Nanobody designs against an Undibacterium monooxygenase

A glutamate on a helix stood out at this site, a charged residue beside a run of leucines and alanines. It belonged to the target, antibiotic biosynthesis monooxygenase from Undibacterium, or possibly one domain of it. The binder was a 124-residue nanobody. Nothing was measured: all structures and outcomes came from computational prediction.

Target sequence: MFASGYYMTAELRIKDETRVDETLAALLKLASITRTEPGCRLFMLHQDVIDKQHLFLWEGWDNESALATHLAAPHTQTYFALDLTEVLLNVGTAALL

Starting nanobody: QVQLVESVGGLVQPGDSLRLSCAASGPTRSIRSTAWFRQVPGKEREFVSHINWEGNTNYADSVEGRFTISRDSAKRTVYLQMNTLAPEDTAAYYCAASVLSGVGPDTPVVYFSWGQGTLVTVSS

The predicted pose of the binder on its target:
Amino acid sequence: MFASGYYMTAELRIKDETRVDETLAALLKLASITRTEPGCRLFMLHQDVIDKQHLFLWEGWDNESALATHLAAPHTQTYFALDLTEVLLNVGTAALL
Amino acid sequence: QVQLVESVGGLVQPGDSLRLSCAASGPTRSIRSTAWFRQVPGKEREFVSHINWEGNTNYADSVEGRFTISRDSAKRTVYLQMNTLAPEDTAAYYCAASVLSGVGPDTPVVYFSWGQGTLVTVSS
Repeated sequence: MFASGYYMTAELRIKDETRVDETLAALLKLASITRTEPGCRLFMLHQDVIDKQHLFLWEGWDNESALATHLAAPHTQTYFALDLTEVLLNVGTAALL
Repeated sequence: QVQLVESVGGLVQPGDSLRLSCAASGPTRSIRSTAWFRQVPGKEREFVSHINWEGNTNYADSVEGRFTISRDSAKRTVYLQMNTLAPEDTAAYYCAASVLSGVGPDTPVVYFSWGQGTLVTVSS
């Protein structure tokens, strides 16, 4: 059960089919570090059971400031620099309680 | 992916006005705010103006009172009306989109998509 907060749902695509395992490892590393951020409530990576290059990312943040801190964080910027995935969709949502 | 396309800039005289547009395409629901930045060759990118999905605006001190940012949601377009242009306003102008509505509007790292840039030249 998730409290109120700032939530993001993203769909990602792994750019190179020969680098799926490498990309998953990099994303799981990003996720493990991201979950240690004080403002992170949720950061979960799911893979499409059929299209292995298609991923879902479920994020929860205390507020927009927490997300901004995450976007600027070294671990986040390091992942972006690898250029391993493209964002297909990124939508901010609110919990309906 | 979200793509942003700026209108063609131009060469104008001091005191002239010019309106830039930034048209967004793709999954634009991701956009909670849009900003304009500008860059003179050899200098860092400078914040100009910001508008969020609620219509709240911010301006750099150097342009406040002369520039106006606005949004047409039906056309998925953000505008920068630049009045009383001076040679100091000569720069490449870039629009940028963020998932954040009000945090860090002057910080380039918070923007996930950038236009190609458009040159505005104010003759001296």

Numbering ran sequentially along each chain rather than by an antibody scheme. At the start, the binder's CDR3 loop lay against the target's helical face. Binder L100 packed on target E64, L67 and A68, binder V103 on target E64, S65 and A68, and binder V109 on target A72. Binder S101 hydrogen-bonded to that glutamate, E64, while binder V99 reached target strand residues Y6 and M8. From CDR1, binder S30 and R32 hydrogen-bonded to the backbone of target N90 and G92, respectively.

Every edit was made on the nanobody, always starting from the incumbent, the best design up to that point.

Design 1. Introduced into the incumbent, T107→E produced no net change in predicted binding. Neither side chain at this CDR3 position held a steady target contact, so the new charge had no evident partner. Binder R32 lost its hydrogen bond to target G92, at no apparent cost. The starting design stayed in place.

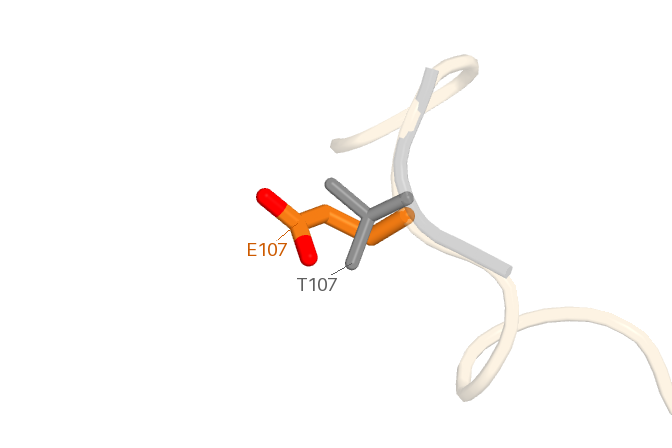
T107→E, with no target residue near enough to draw; close-ups show the old side chain in gray, the new one in orange and target residues in blue. Each close-up shows one of several predicted models, with close polar atoms joined by dashes; the text counts only contacts that most of the models share.

Design 2. Under P27→V and V99→A, predicted binding was worse. P27 in CDR1 had only grazed target L88 and L89, whereas V99 in CDR3 had packed on target M8 and made a backbone hydrogen bond to Y6. The variant had no reliable pose. Alanine may have left a gap, or losing proline may have loosened CDR1. Neither edit was kept.

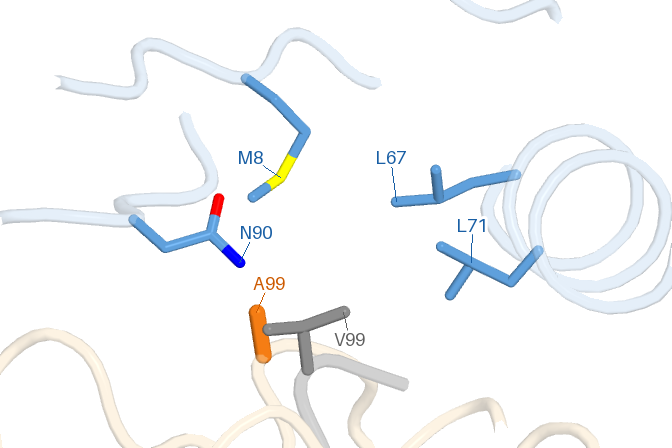
V99→A with target M8, L67, L71 and N90.

Design 3. When R29→F was introduced, the predicted verdict for binding was no change. The CDR1 arginine had lacked a steady contact, and phenylalanine packed on target L89 and V91. An aromatic ring suited those nonpolar strand residues, but the added contact brought no clear advantage and the edit was dropped.

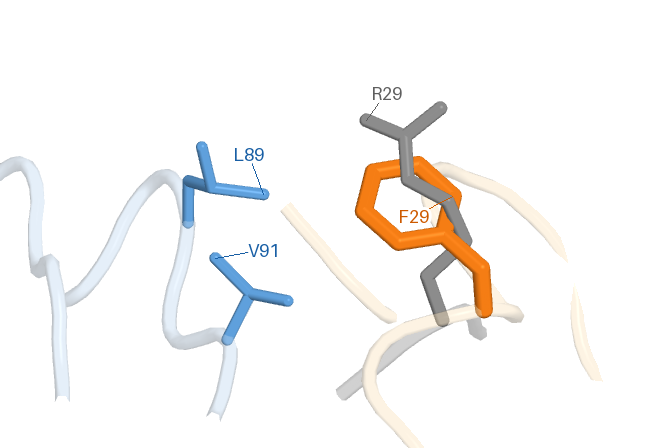
R29→F with target L89 and V91.

Design 4. For P27→A with S101→D, the computed binding call was about level with the incumbent. A27 packed on target L89, which proline had only brushed. D101 kept the backbone hydrogen bond to target E64 but lost the one from serine's hydroxyl. A small gain and a small loss may have cancelled, or both may have been negligible. The incumbent stood.

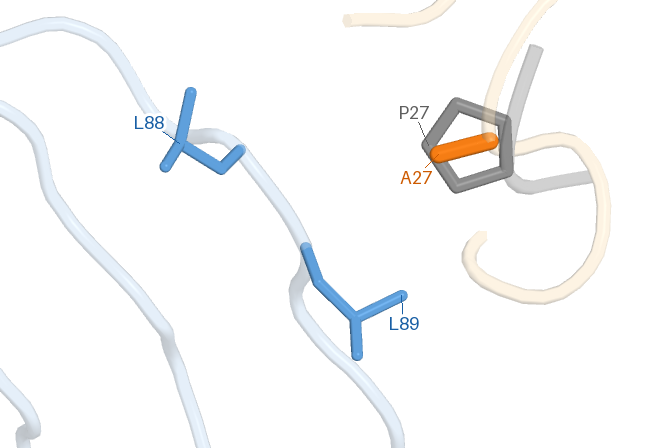
P27→A with target L88 and L89.

Design 5. Together, L100→D and S101→Y produced a large loss in predicted binding. Leucine's packing on the target helix and serine's bonds to E64 had no counterpart to inspect, as the variant could not be placed with confidence. Aspartate would have brought negative charge near target L67 and E64, and tyrosine much extra bulk. Either could have been responsible, and both were discarded.

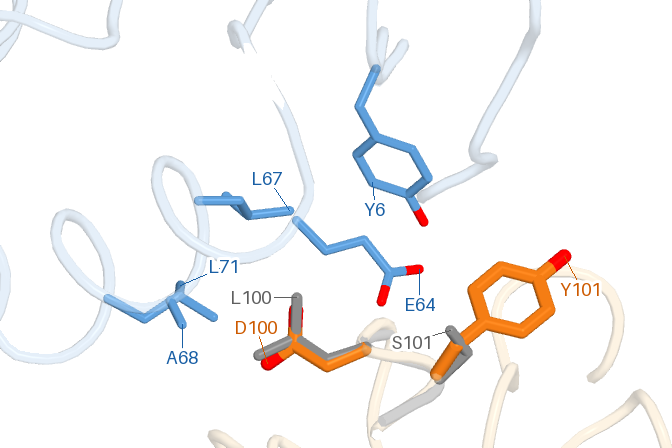
L100→D and S101→Y, laid onto the earlier design's pose, with target Y6, E64, L67, A68 and L71.

Design 6. With P27→F and V99→N, binding was predicted to be worse, and no dependable pose emerged. Asparagine put a polar amide where valine had packed on target M8, while phenylalanine replaced a proline that scarcely met the target. As in design 2, the cost could not be assigned between these positions. P27 and V99 remained.

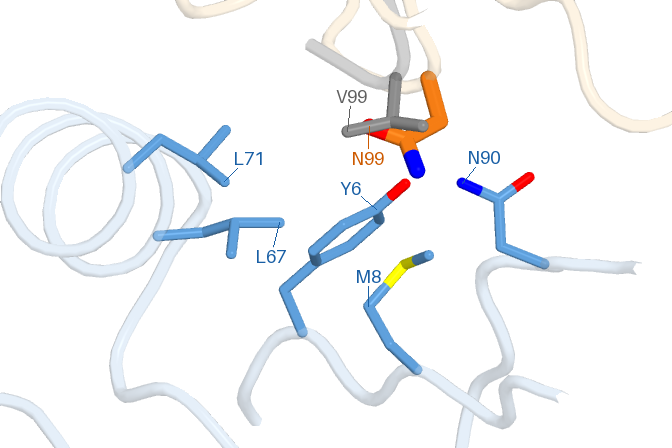
V99→N with target Y6, M8, L67, L71 and N90.

Design 7. Once L100→F was introduced, the predicted verdict was severe impairment. Leucine had fitted against target E64, L67 and A68, but the phenylalanine variant found no convincing pose. Since both side chains are hydrophobic, this single edit suggested that shape mattered, with a rigid ring fitting poorly where a branched chain had sat. Leucine was retained.

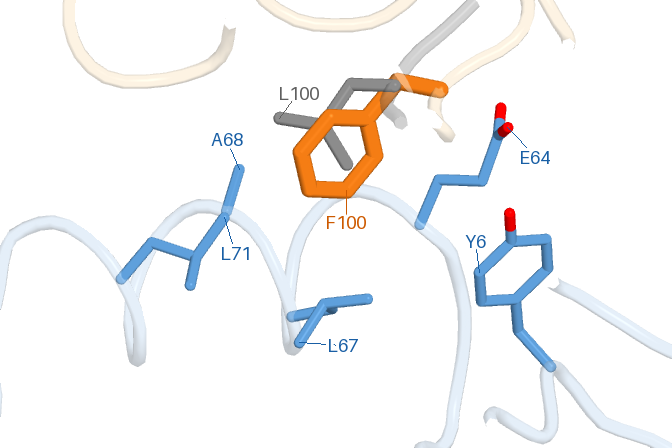
L100→F with target Y6, E64, L67, A68 and L71.

Design 8. The computed call for L100→N with V103→W was much weaker binding than the incumbent's. Both original residues had packed around target E64 and A68, and the variant's placement was uncertain. Asparagine is near leucine in size but polar, and tryptophan is far larger than valine, so either could have spoiled the fit. Neither went forward.

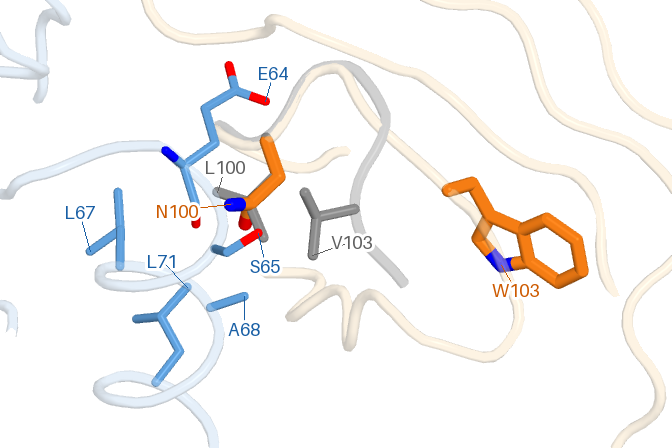
L100→N and V103→W, laid onto the earlier design's pose, with target E64, S65, L67, A68 and L71.

Design 9. Added to the incumbent, V103→W and V109→H produced a steep drop in predicted binding. The valines had rested on the target helix, V103 around S65 and A68 and V109 on A72. With rings in their place, no trustworthy pose was found. Crowding was plausible, though tryptophan was never tried alone. Both edits were set aside.

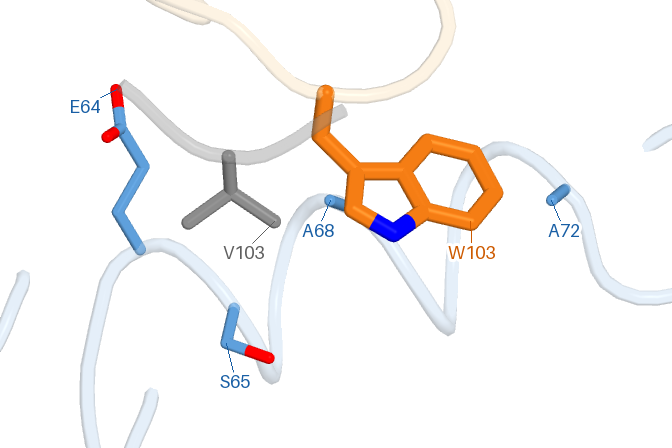
V103→W with target E64, S65, A68 and A72.

Design 10. Under L100→G, predicted binding was far worse. Glycine removed the side chain that had packed on target E64, L67 and A68, probably also making the loop more flexible, and the pose became unreliable. Together with design 7, this suggested that the spot needed filling by a side chain of leucine's size and shape. The incumbent held.

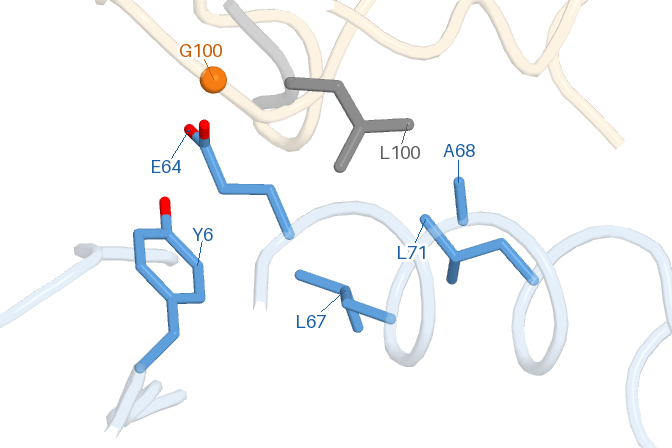
L100→G with target Y6, E64, L67, A68 and L71.

Design 11. When R32→Y and V109→E were introduced, the predicted verdict was improvement. Y32 kept arginine's hydrogen bond to the backbone of target G92. E109 still packed on target A72 and also reached Q77, adding packing and a backbone hydrogen bond. Elsewhere, binder L100 gained contact with target L71, and binder G102 made a backbone hydrogen bond to E64. CDR3 seemed better seated, although neither edit could be credited alone. This became the incumbent.

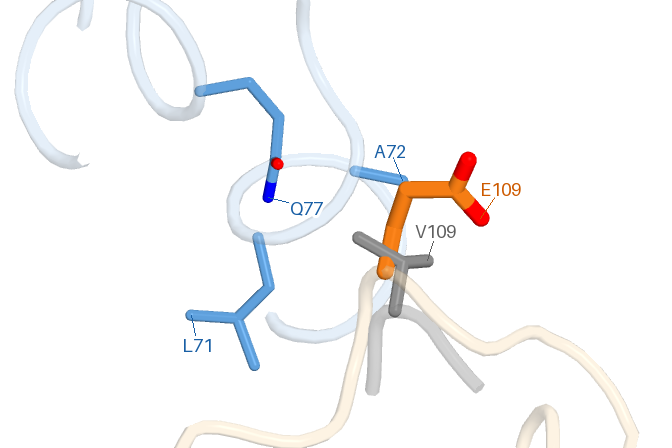
V109→E with target L71, A72 and Q77.

Design 12. For G104→L, the computed binding call was an improvement on the incumbent. Glycine had made no steady contact, whereas leucine packed on target A68. Covering that small nonpolar residue apparently outweighed the loss of backbone hydrogen bonds from binder V99 to target Y6 and from binder G102 to target E64. L104 was carried forward.

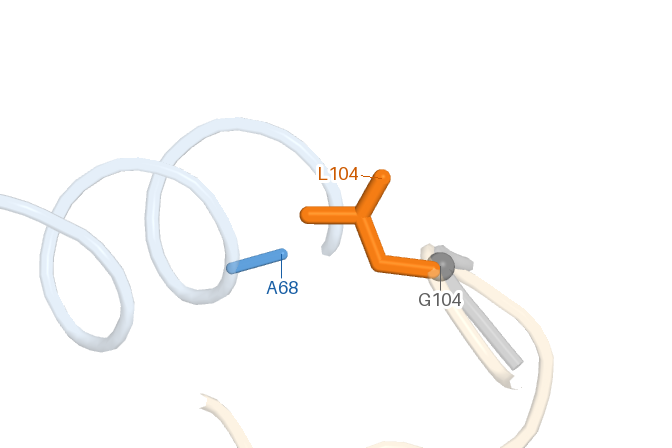
G104→L with target A68.

Design 13. Introduced next, G102→N produced a gain in predicted binding. Glycine had by then only skimmed target E64, and asparagine restored a backbone hydrogen bond to it, while binder S101 lost its side-chain bond to the same residue. That exchange did not clearly explain the gain; asparagine may have steadied the loop's turn. N102 joined the incumbent.

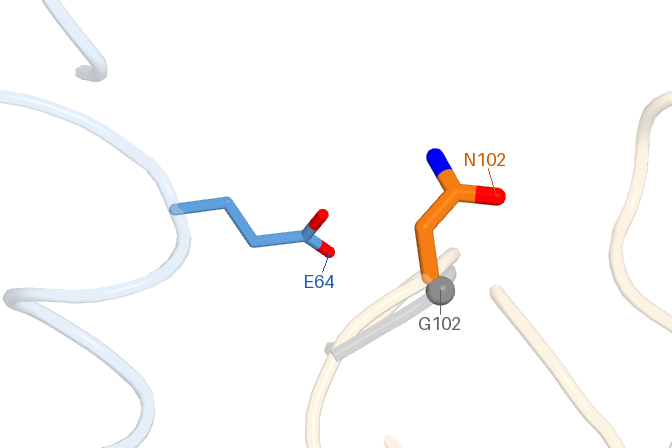
G102→N with target E64.

Design 14. Under T107→E and E109→L, predicted binding was better. E107 again had no steady contact. L109 kept glutamate's packing and backbone hydrogen bond with target Q77 and recovered contact with A72, which had lapsed. Binder R29 gained packing on target L89, while binder V110 lost contact with target L71. Leucine's nonpolar fit was a plausible cause, given the neutral design 1, but neither edit was isolated on this background. Both were kept.

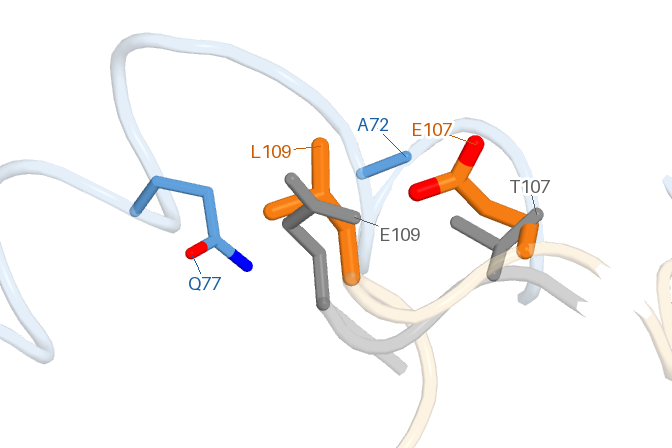
E109→L and T107→E with target A72 and Q77.

Design 15. With S30→Y and L109→Y introduced, the predicted verdict was heavy impairment. S30 had packed on target N90 and hydrogen-bonded to its backbone, and L109 had covered target A72 and Q77. No credible pose survived. Tyrosine may have been too bulky at either place, and the incumbent was unchanged.

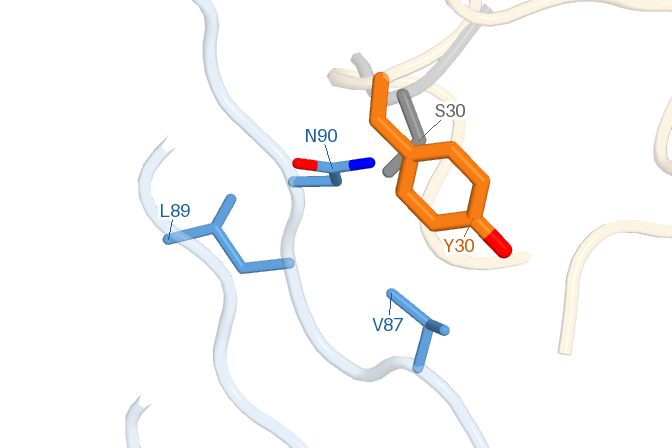
S30→Y with target V87, L89 and N90.

Design 16. The computed call for S101→F with L109→T was far weaker binding, with the pose left unresolved. Phenylalanine put a large ring where serine had made a backbone hydrogen bond to target E64, echoing design 5. Threonine offered less nonpolar surface than leucine to target A72 and Q77. Their effects could not be separated, and neither was adopted.

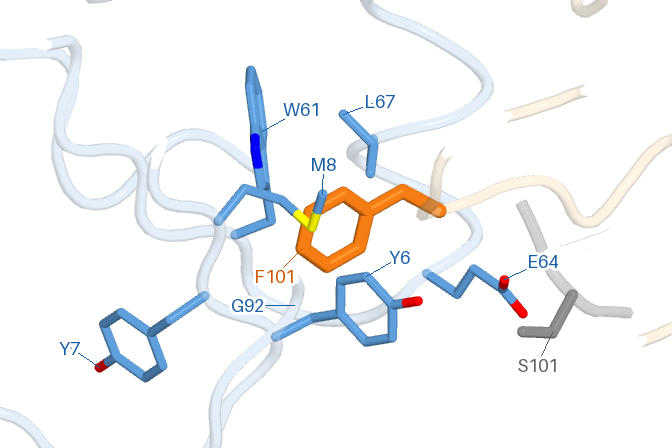
S101→F and L109→T, laid onto the earlier design's pose, with target Y6, Y7, M8, W61, E64, L67 and G92.

Design 17. Introduced alone, S101→D produced a loss in predicted binding. The backbone hydrogen bond to target E64 persisted and binder V110 regained packing on target L71, so the contacts did not explain the result. Repulsion between aspartate and E64 was possible, but design 4 had tolerated this edit alongside P27→A, so any penalty seemed to depend on context. Serine stayed.

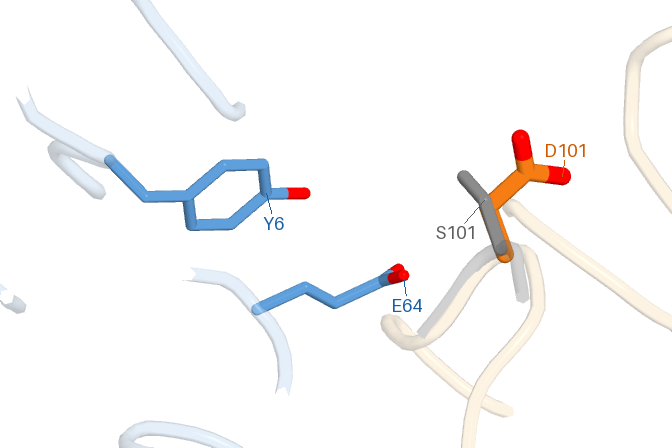
S101→D with target Y6 and E64.

The best overall was design 14, carrying R32→Y, G102→N, G104→L, T107→E and V109→L relative to the start. It was predicted to bind far better than the starting nanobody, with a confidently modelled interface.

Final nanobody: QVQLVESVGGLVQPGDSLRLSCAASGPTRSIYSTAWFRQVPGKEREFVSHINWEGNTNYADSVEGRFTISRDSAKRTVYLQMNTLAPEDTAAYYCAASVLSNVLPDEPLVYFSWGQGTLVTVSS

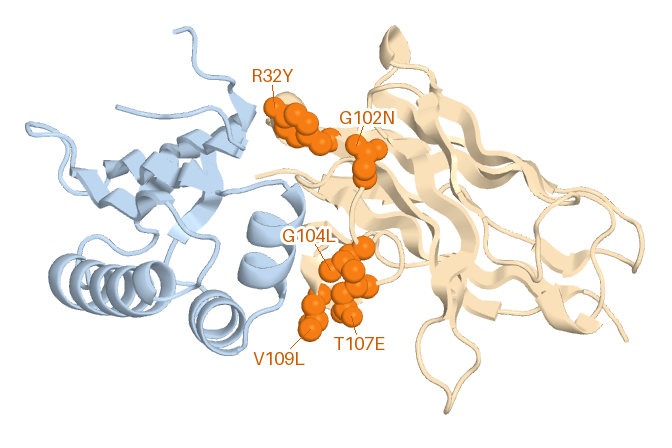
The whole final complex, with the target in pale blue, the binder in pale orange and side chains that differ from the start as orange spheres.

For this target, the predictions favored aliphatic CDR3 side chains along the helical face. Binder L100 had the strongest support, covering target E64, L67, A68 and L71. Valine at binder 103 and leucine at 104 covered target A68, and leucine at 109 met target A72 and Q77. Target E64 took backbone hydrogen bonds from the compact, uncharged binder residues S101 and N102. On the target's strands, binder S30 and Y32 hydrogen-bonded to the backbone of N90 and G92, with packing from binder P27, R29 and V99 and a framework contact from Q1 to target E86.

The predictions disfavored glycine or phenylalanine at binder 100 and, in the final loop, aspartate at 101. Polar residues at 100, rings at 30, 101, 103 or 109, threonine at 109, and joint changes to 27 and 99 also fared poorly, though only in paired edits that left the cause uncertain.